# An antibody against a DUF3791 protein, mutation by mutation

Our starting design was an antibody Fv that sat across a short loop and its flanking helices on a DUF3791 domain-containing protein from the FCB group of bacteria. Every structure and binding effect you will meet here was computed, not measured.

The target: MTYEQLDFTTYCIGLLACRLGMNQRDVYDKLKESSILDDYIVKAYEVLHTFSSDYIADDLLGYMKEKGVIE

The starting design: VH: QVQLVQSGAEMKKPGSSVKVSCKASGGTFNKFNIDWVRQAPGQGLEWMGGINMEFGTTKYAEKFQGRLTITADRATNTAYMELSSLRFEDTAIYYCARDSAEYSALGNMAYWGQGTLVTVSS VL: DIVMTQSPLSLPVTPGEPASISCRSNQSLEFGPGKTALNWYLQRPGQSPQVLIYFVYKQAPGVPDRFSGSGSGTDFTLKISRVEAEDVGVYYCMQIAQLPATFGPGTKVDIK

A model of the two together, with the target as the first chain:
Amino acid sequence: MTYEQLDFTTYCIGLLACRLGMNQRDVYDKLKESSILDDYIVKAYEVLHTFSSDYIADDLLGYMKEKGVIE
Amino acid sequence: QVQLVQSGAEMKKPGSSVKVSCKASGGTFNKFNIDWVRQAPGQGLEWMGGINMEFGTTKYAEKFQGRLTITADRATNTAYMELSSLRFEDTAIYYCARDSAEYSALGNMAYWGQGTLVTVSS
Amino acid sequence: DIVMTQSPLSLPVTPGEPASISCRSNQSLEFGPGKTALNWYLQRPGQSPQVLIYFVYKQAPGVPDRFSGSGSGTDFTLKISRVEAEDVGVYYCMQIAQLPATFGPGTKVDIK
């Protein structure tokens, strides 16, 4: 994981924590459990970091719901 | 009813700089991206770079690194590009474009300005 | 940089008939399951470009249903089911899978 990928991952966790009303540790755990963190946020950094904050947050929420880690 | 209005055509000499403005109106405020794309006479489209209006972060095509500066005035939803050390091959129509709220991402151009012709001649 | 190519570069058409434009990339544009960063634009004569299709097949608002996109990985197609006179212009595919964003060379569609 590069510095840029780590910084982006931290940013995404913060966005989701705000949207879900959850602490960042719980968001991290859900993203790790669902493999979204490693297989999507980190791996697709080149595309995803160009998304605006609302768009990436909506995209990730949809993916988490699809994976069943949120309602 | 998103609209992008660009500044007028420019006649420039080699070695000088040009600054083009792009004022966005309508749609969402401050949560969009502005990209700059140019088109030389009779040629295709070339992405130059863009700016995230929410955070002010910029990205540039490596070809333009060091010559291109993209800035913004978020209070007026206006983006600017400045291209320095102009050459004859920089003669082109320069477009700004912004994304849509539905697919908001840098490079995901939905609404385009009218274009600004920049002519570089001696 | 990701290189985009298009075929054909010039496409004469008869109104009412279908048309098909091919676009290829030298690297995969896939960034997630069912997620591919390829858009289509139309530039009519004397006009600014306009978006037709986002992410391979997602029609932009206000774009007629006769325009559709398909493809995956490195190979993509824009189809016009029934060409109309207003469809003349240059069609560009463009990738945003990797910066810098890059366009194909364009396919000029003209009436025969």

H: and L: mark the antibody's heavy and light chains, each numbered sequentially, and unprefixed residues belong to the target. CDR-H3 ran along T50, F51 and S52, CDR-H2 met Y11 and S53, and CDR-L1 lay against Y40, V47, L48 and F51. We'll compare each design with its parent, the best one up to that point.

## 1. Across both chains

We began with H:E54T, H:L106S, L:G32Y and L:L99T. H:E54 had hydrogen-bonded to S53, both leucines had rested on T50, and L:G32 had grazed Y40. This variant was predicted to bind far less tightly than the parent. It had no reliable pose, and we couldn't single out a culprit.

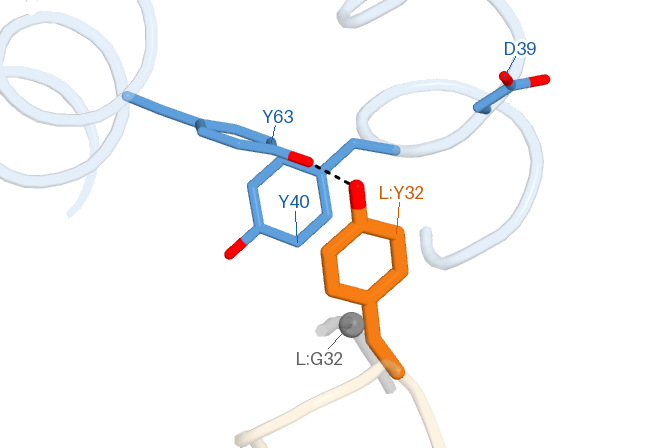
L:G32Y near D39, Y40 and Y63, with the old side chain gray, the new one orange and target residues blue. In every panel, a dashed line is a polar contact in that particular model; the text goes by what most predictions agree on, which may be fewer bonds.

## 2. In CDR-H3

Next came H:S104I, at a serine that had hydrogen-bonded to S52 through both backbone and side chain. The predicted interaction suffered badly, and no trustworthy pose emerged. Isoleucine lacks the hydroxyl, and its branched bulk may have crowded the target's loop.

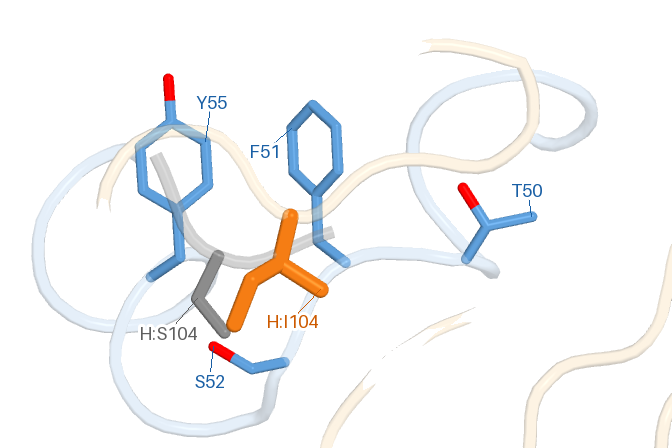
H:S104I beside T50, F51, S52 and Y55.

## 3. In CDR-H2

H:E54A removed the glutamate that had hydrogen-bonded to S53. With it, the modelled complex seemed much more loosely bound, and its arrangement was uncertain. Alanine's side chain cannot accept a hydrogen bond, so that polar link probably mattered.

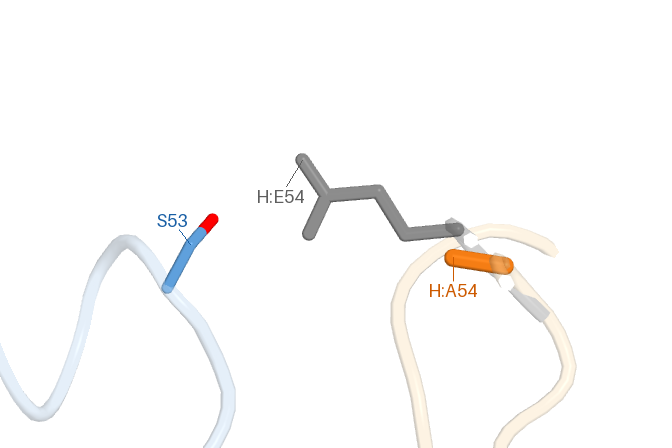
H:E54A beside S53.

## 4. In CDR-L1

Now take L:F31I with L:K35V. The phenylalanine had covered Y40, V47, L48 and F51, while the lysine had leaned on Y40 and formed a salt bridge with D59. The variant was expected to bind much more weakly and could not be placed reliably. Losing the ring, the charge or both might explain that.

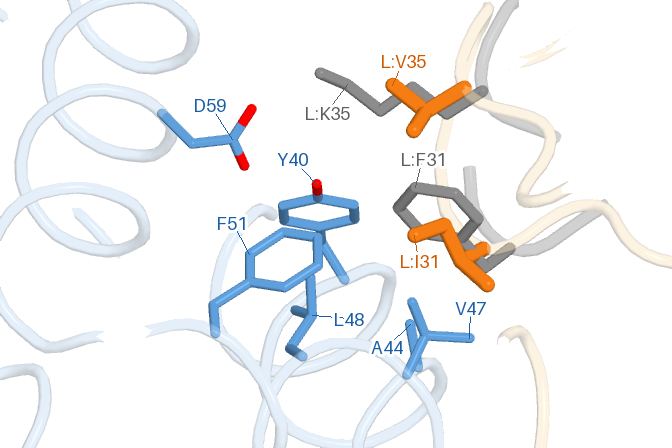
L:F31I and L:K35V, laid onto the parent's pose, with Y40, V47, L48, F51 and D59.

## 5. In CDR-H2 and CDR-L2

H:N52D and L:F55S changed residues that had only brushed S52 and Y55, respectively. The computed interaction suffered, and the pose was unresolved. Such faint contacts did not explain the loss.

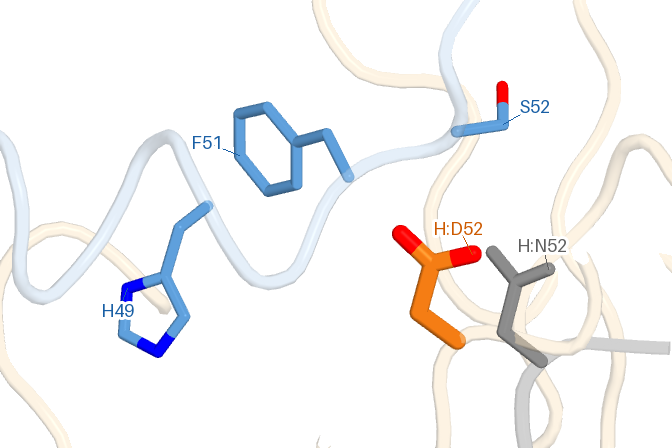
H:N52D near H49, F51 and S52.

## 6. In CDR-H3

H:S104L took us back to the serine bonded to S52. With leucine, the predicted complex seemed far looser, with no dependable pose. Leucine branches farther out than isoleucine, so the trouble was probably bulk or greasiness rather than the branch point.

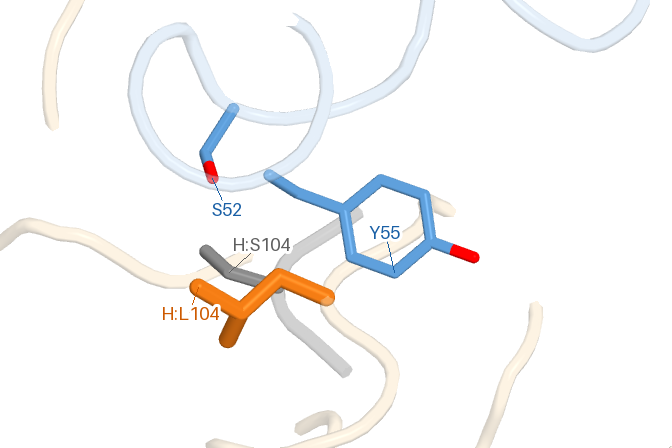
H:S104L beside S52 and Y55.

## 7. In CDR-L3

L:L99I swapped the leucine resting on T50 for its isomer. This variant was predicted to bind far more tightly and became the parent. The backbone of L:I99 hydrogen-bonded to E46, and H:K59 settled against H49, though H:F55 left S53. The new shape may have let the antibody seat differently against that helix.

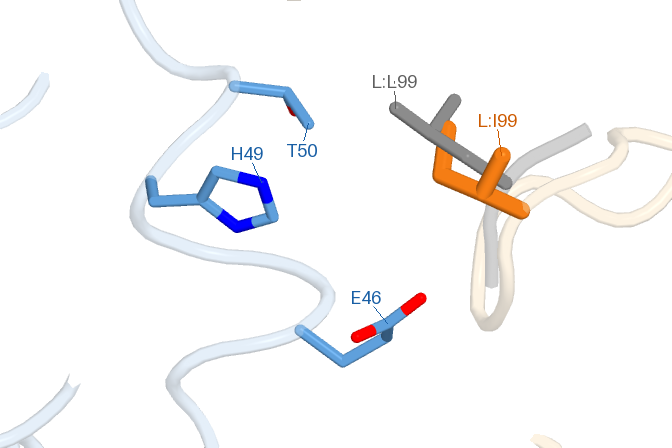
L:L99I with E46, H49 and T50.

## 8. In CDR-H3 and CDR-L1

Here we had H:E102D, H:L106V, L:F31Y and L:G32T. H:L106 had held T50 through backbone and side chain, and L:F31's patch now included A44. H:E102 and L:G32 had skimmed Y55 and Y40. The predicted interaction suffered severely. With no credible pose, we couldn't apportion blame.

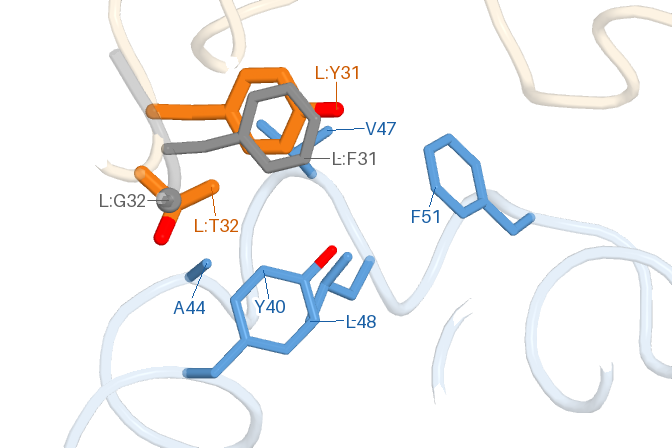
L:F31Y and L:G32T with Y40, A44, V47, L48 and F51.

## 9. In CDR-L1

L:P33G replaced a proline that had lain against Y63. The modelled complex seemed about as tightly bound, and the parent stayed. Glycine only grazed Y40 and Y63, suggesting that the ring's contact had contributed little.

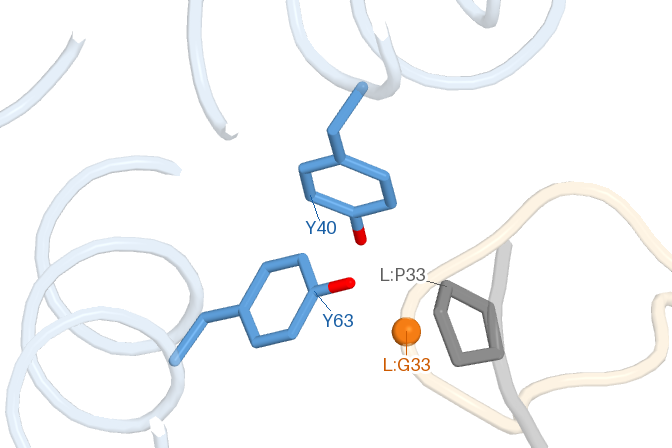
L:P33G near Y40 and Y63.

## 10. Across both chains

This design combined H:N33E, H:F55Y, H:S104R and L:F31I. The old residues had, in order, brushed T50, rested on Y11, bonded to S52 and covered the patch around V47. The variant was computed to bind far less tightly, without a convincing pose. A bulky residue at H:104 was again a suspect, though only one of several.

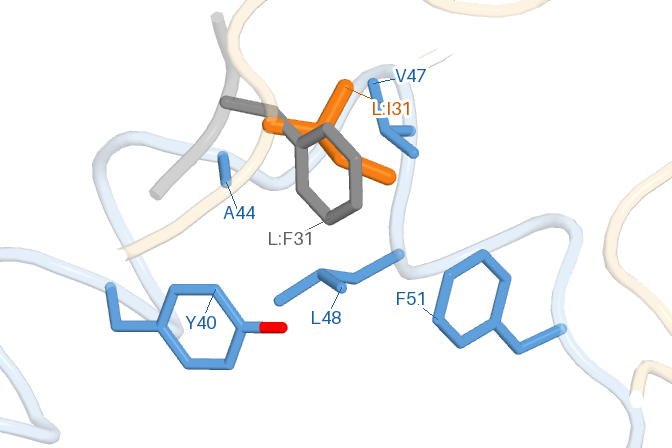
L:F31I, laid onto the parent's pose, with Y40, A44, V47, L48 and F51.

## 11. In CDR-L1

L:F31V changed only the ring spanning Y40, A44, V47, L48 and F51. The predicted interaction suffered greatly. Valine reached just V47, and a new hydrogen bond from H:E54 to the S53 backbone did not compensate. Being hydrophobic was apparently not enough, since this patch seemed to need a ring's breadth.

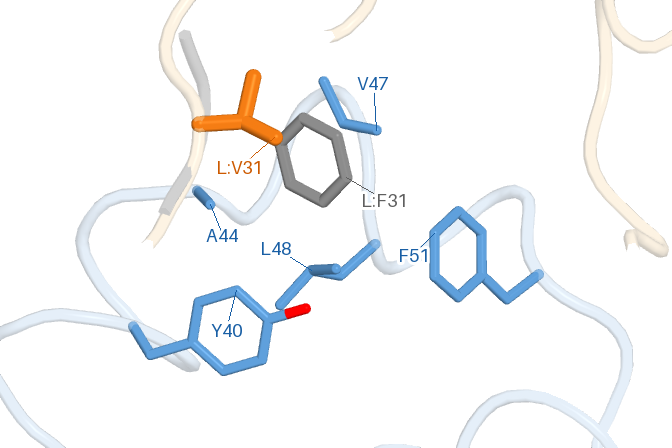
L:F31V with Y40, A44, V47, L48 and F51.

## 12. In CDR-H2 and CDR-L1

H:N52L altered a residue with no consistent target contact, and L:F31Y added a hydroxyl to that same ring. With both, the modelled complex seemed more tightly bound, and this became the parent.

Leucine nestled against T50, while tyrosine kept the whole patch. H:E54 drew against S53 and bonded to its backbone, but H:K31 lost a salt bridge to D54. The extra burial at T50 may have helped, though neither mutation was tested alone. Notice that tyrosine, also present in design 8, could evidently fit here.

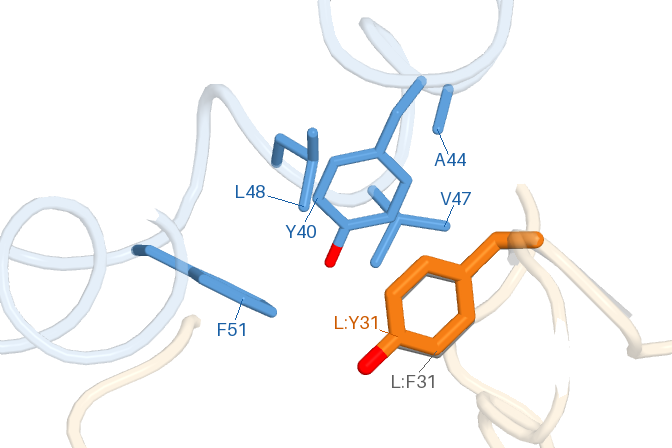
L:F31Y with Y40, A44, V47, L48 and F51.

## 13. In CDR-H3

Then came H:S104G and H:L106M. The serine had bonded to S52 and touched Y55, and the leucine had held T50. This variant was predicted to bind about as tightly as the parent and was not kept.

Both backbone hydrogen bonds survived, and methionine still covered T50. The H:K31 salt bridge returned, while H:E54 eased away from S53. So the serine's hydroxyl looked dispensable, and smallness was probably what H:104 required.

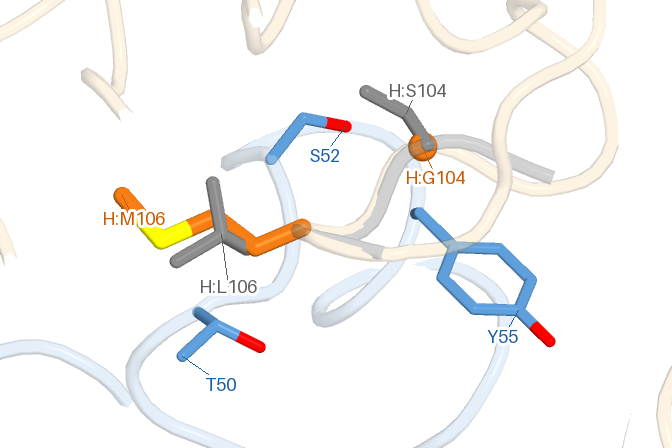
H:S104G and H:L106M with T50, S52 and Y55.

## 14. Across both chains

Consider H:A105G, L:P33G, L:I96P and L:A97V together. H:A105 had rested on F51 and L:P33 on Y63. L:I96 had grazed V47, and L:A97 both E46 and V47. The predicted interaction benefited, giving us a new parent.

The L:G33 backbone hydrogen-bonded to D39 and Y63, and L:V97 pressed against V47. L:P96 remained peripheral, and H:G105 only brushed T50 and F51. CDR-H3 rearranged its hydrogen bonds to T50 and S52, and H:K31 regained D54. Glycine offers flexibility and a backbone NH that proline lacks, but L:P33G alone had been neutral, so any benefit from it probably depended on other changes.

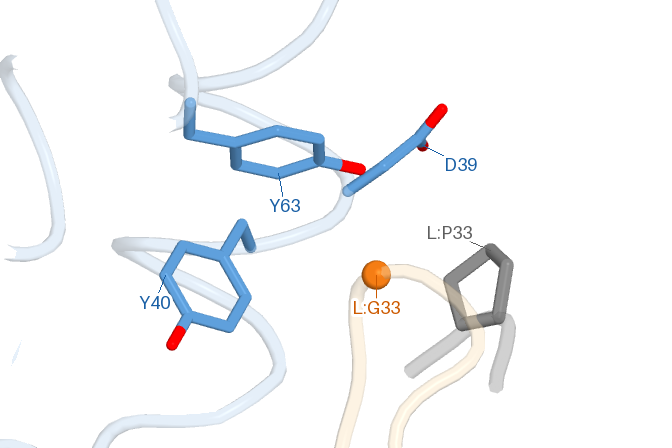
L:P33G with D39, Y40 and Y63, the old binder laid onto the new pose.

## 15. In CDR-H3 and CDR-L1

This design carried H:E102F, H:Y103L, L:Y31V and L:G33P. Both heavy-chain residues had skimmed Y55, L:Y31 had lain on A44 and V47, and L:G33 had bonded to D39 and Y63. The modelled complex seemed far more loosely bound, with no settled pose. Valine at L:31 had already been costly alone, and proline may have disrupted the new backbone bonds.

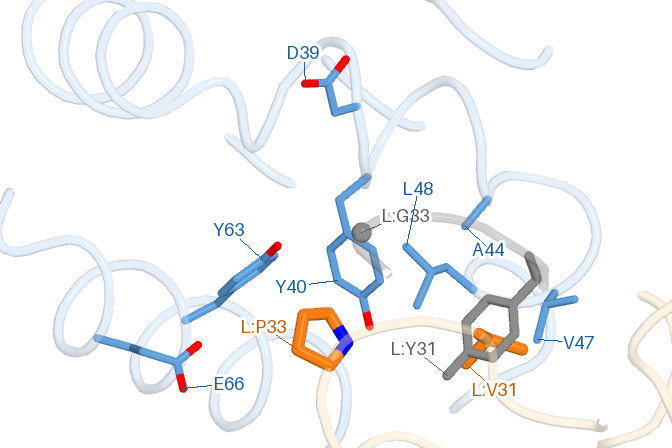
L:Y31V and L:G33P with D39, Y40, A44, V47 and Y63.

## 16. In CDR-H3

H:G105S added a small polar side chain where glycine had brushed T50 and F51. The variant was predicted to bind far less tightly. Serine met F51, H:Y103 met Y55, and H:S104 rearranged its bonds to S52, but H:L106 lost its hydrogen bond to T50 and L:Y31 left A44. Alanine had been workable here, so the hydroxyl may have been unwelcome against F51.

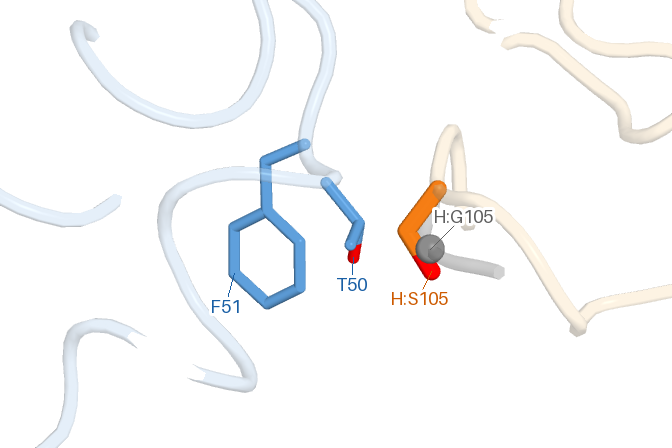
H:G105S beside T50 and F51.

## What this target wants

The best was design 14, predicted with a confident interface to bind far more tightly than the start. It carried H:N52L, H:A105G, L:F31Y, L:P33G, L:I96P, L:A97V and L:L99I.

Its sequence: VH: QVQLVQSGAEMKKPGSSVKVSCKASGGTFNKFNIDWVRQAPGQGLEWMGGILMEFGTTKYAEKFQGRLTITADRATNTAYMELSSLRFEDTAIYYCARDSAEYSGLGNMAYWGQGTLVTVSS VL: DIVMTQSPLSLPVTPGEPASISCRSNQSLEYGGGKTALNWYLQRPGQSPQVLIYFVYKQAPGVPDRFSGSGSGTDFTLKISRVEAEDVGVYYCMQPVQIPATFGPGTKVDIK

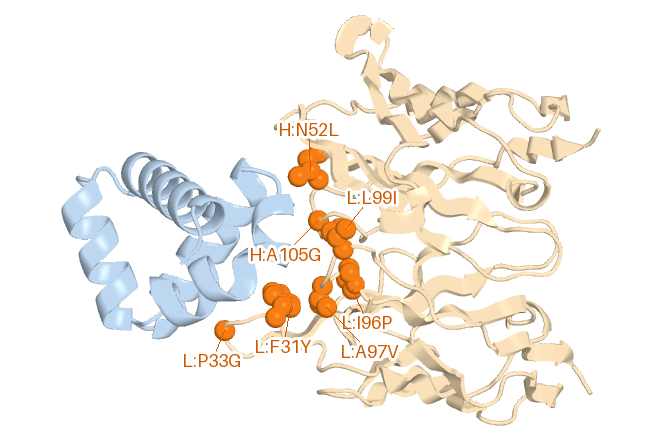
The whole final complex, with the target pale blue, the binder pale orange and side chains that differ from the start as orange spheres.

So what should you take away? The predictions favored an aromatic ring at L:31 over A44 and V47, a glutamate at H:54 bonding to S53, and small residues along the target's loop: serine or glycine at H:104, and glycine or alanine at H:105. Isoleucine at L:99 gave the clearest single predicted gain, although its bond to E46 did not persist in the final model.

With less certainty, because these changes came in groups, they favored leucine at H:52 and leucine or methionine at H:106 around T50, valine at L:97 against V47, and glycine at L:33 offering its backbone to D39 and Y63. They argued against bulk at H:104, serine at H:105, trimming away the H:54 carboxylate, and exchanging the L:31 ring for a short branched side chain.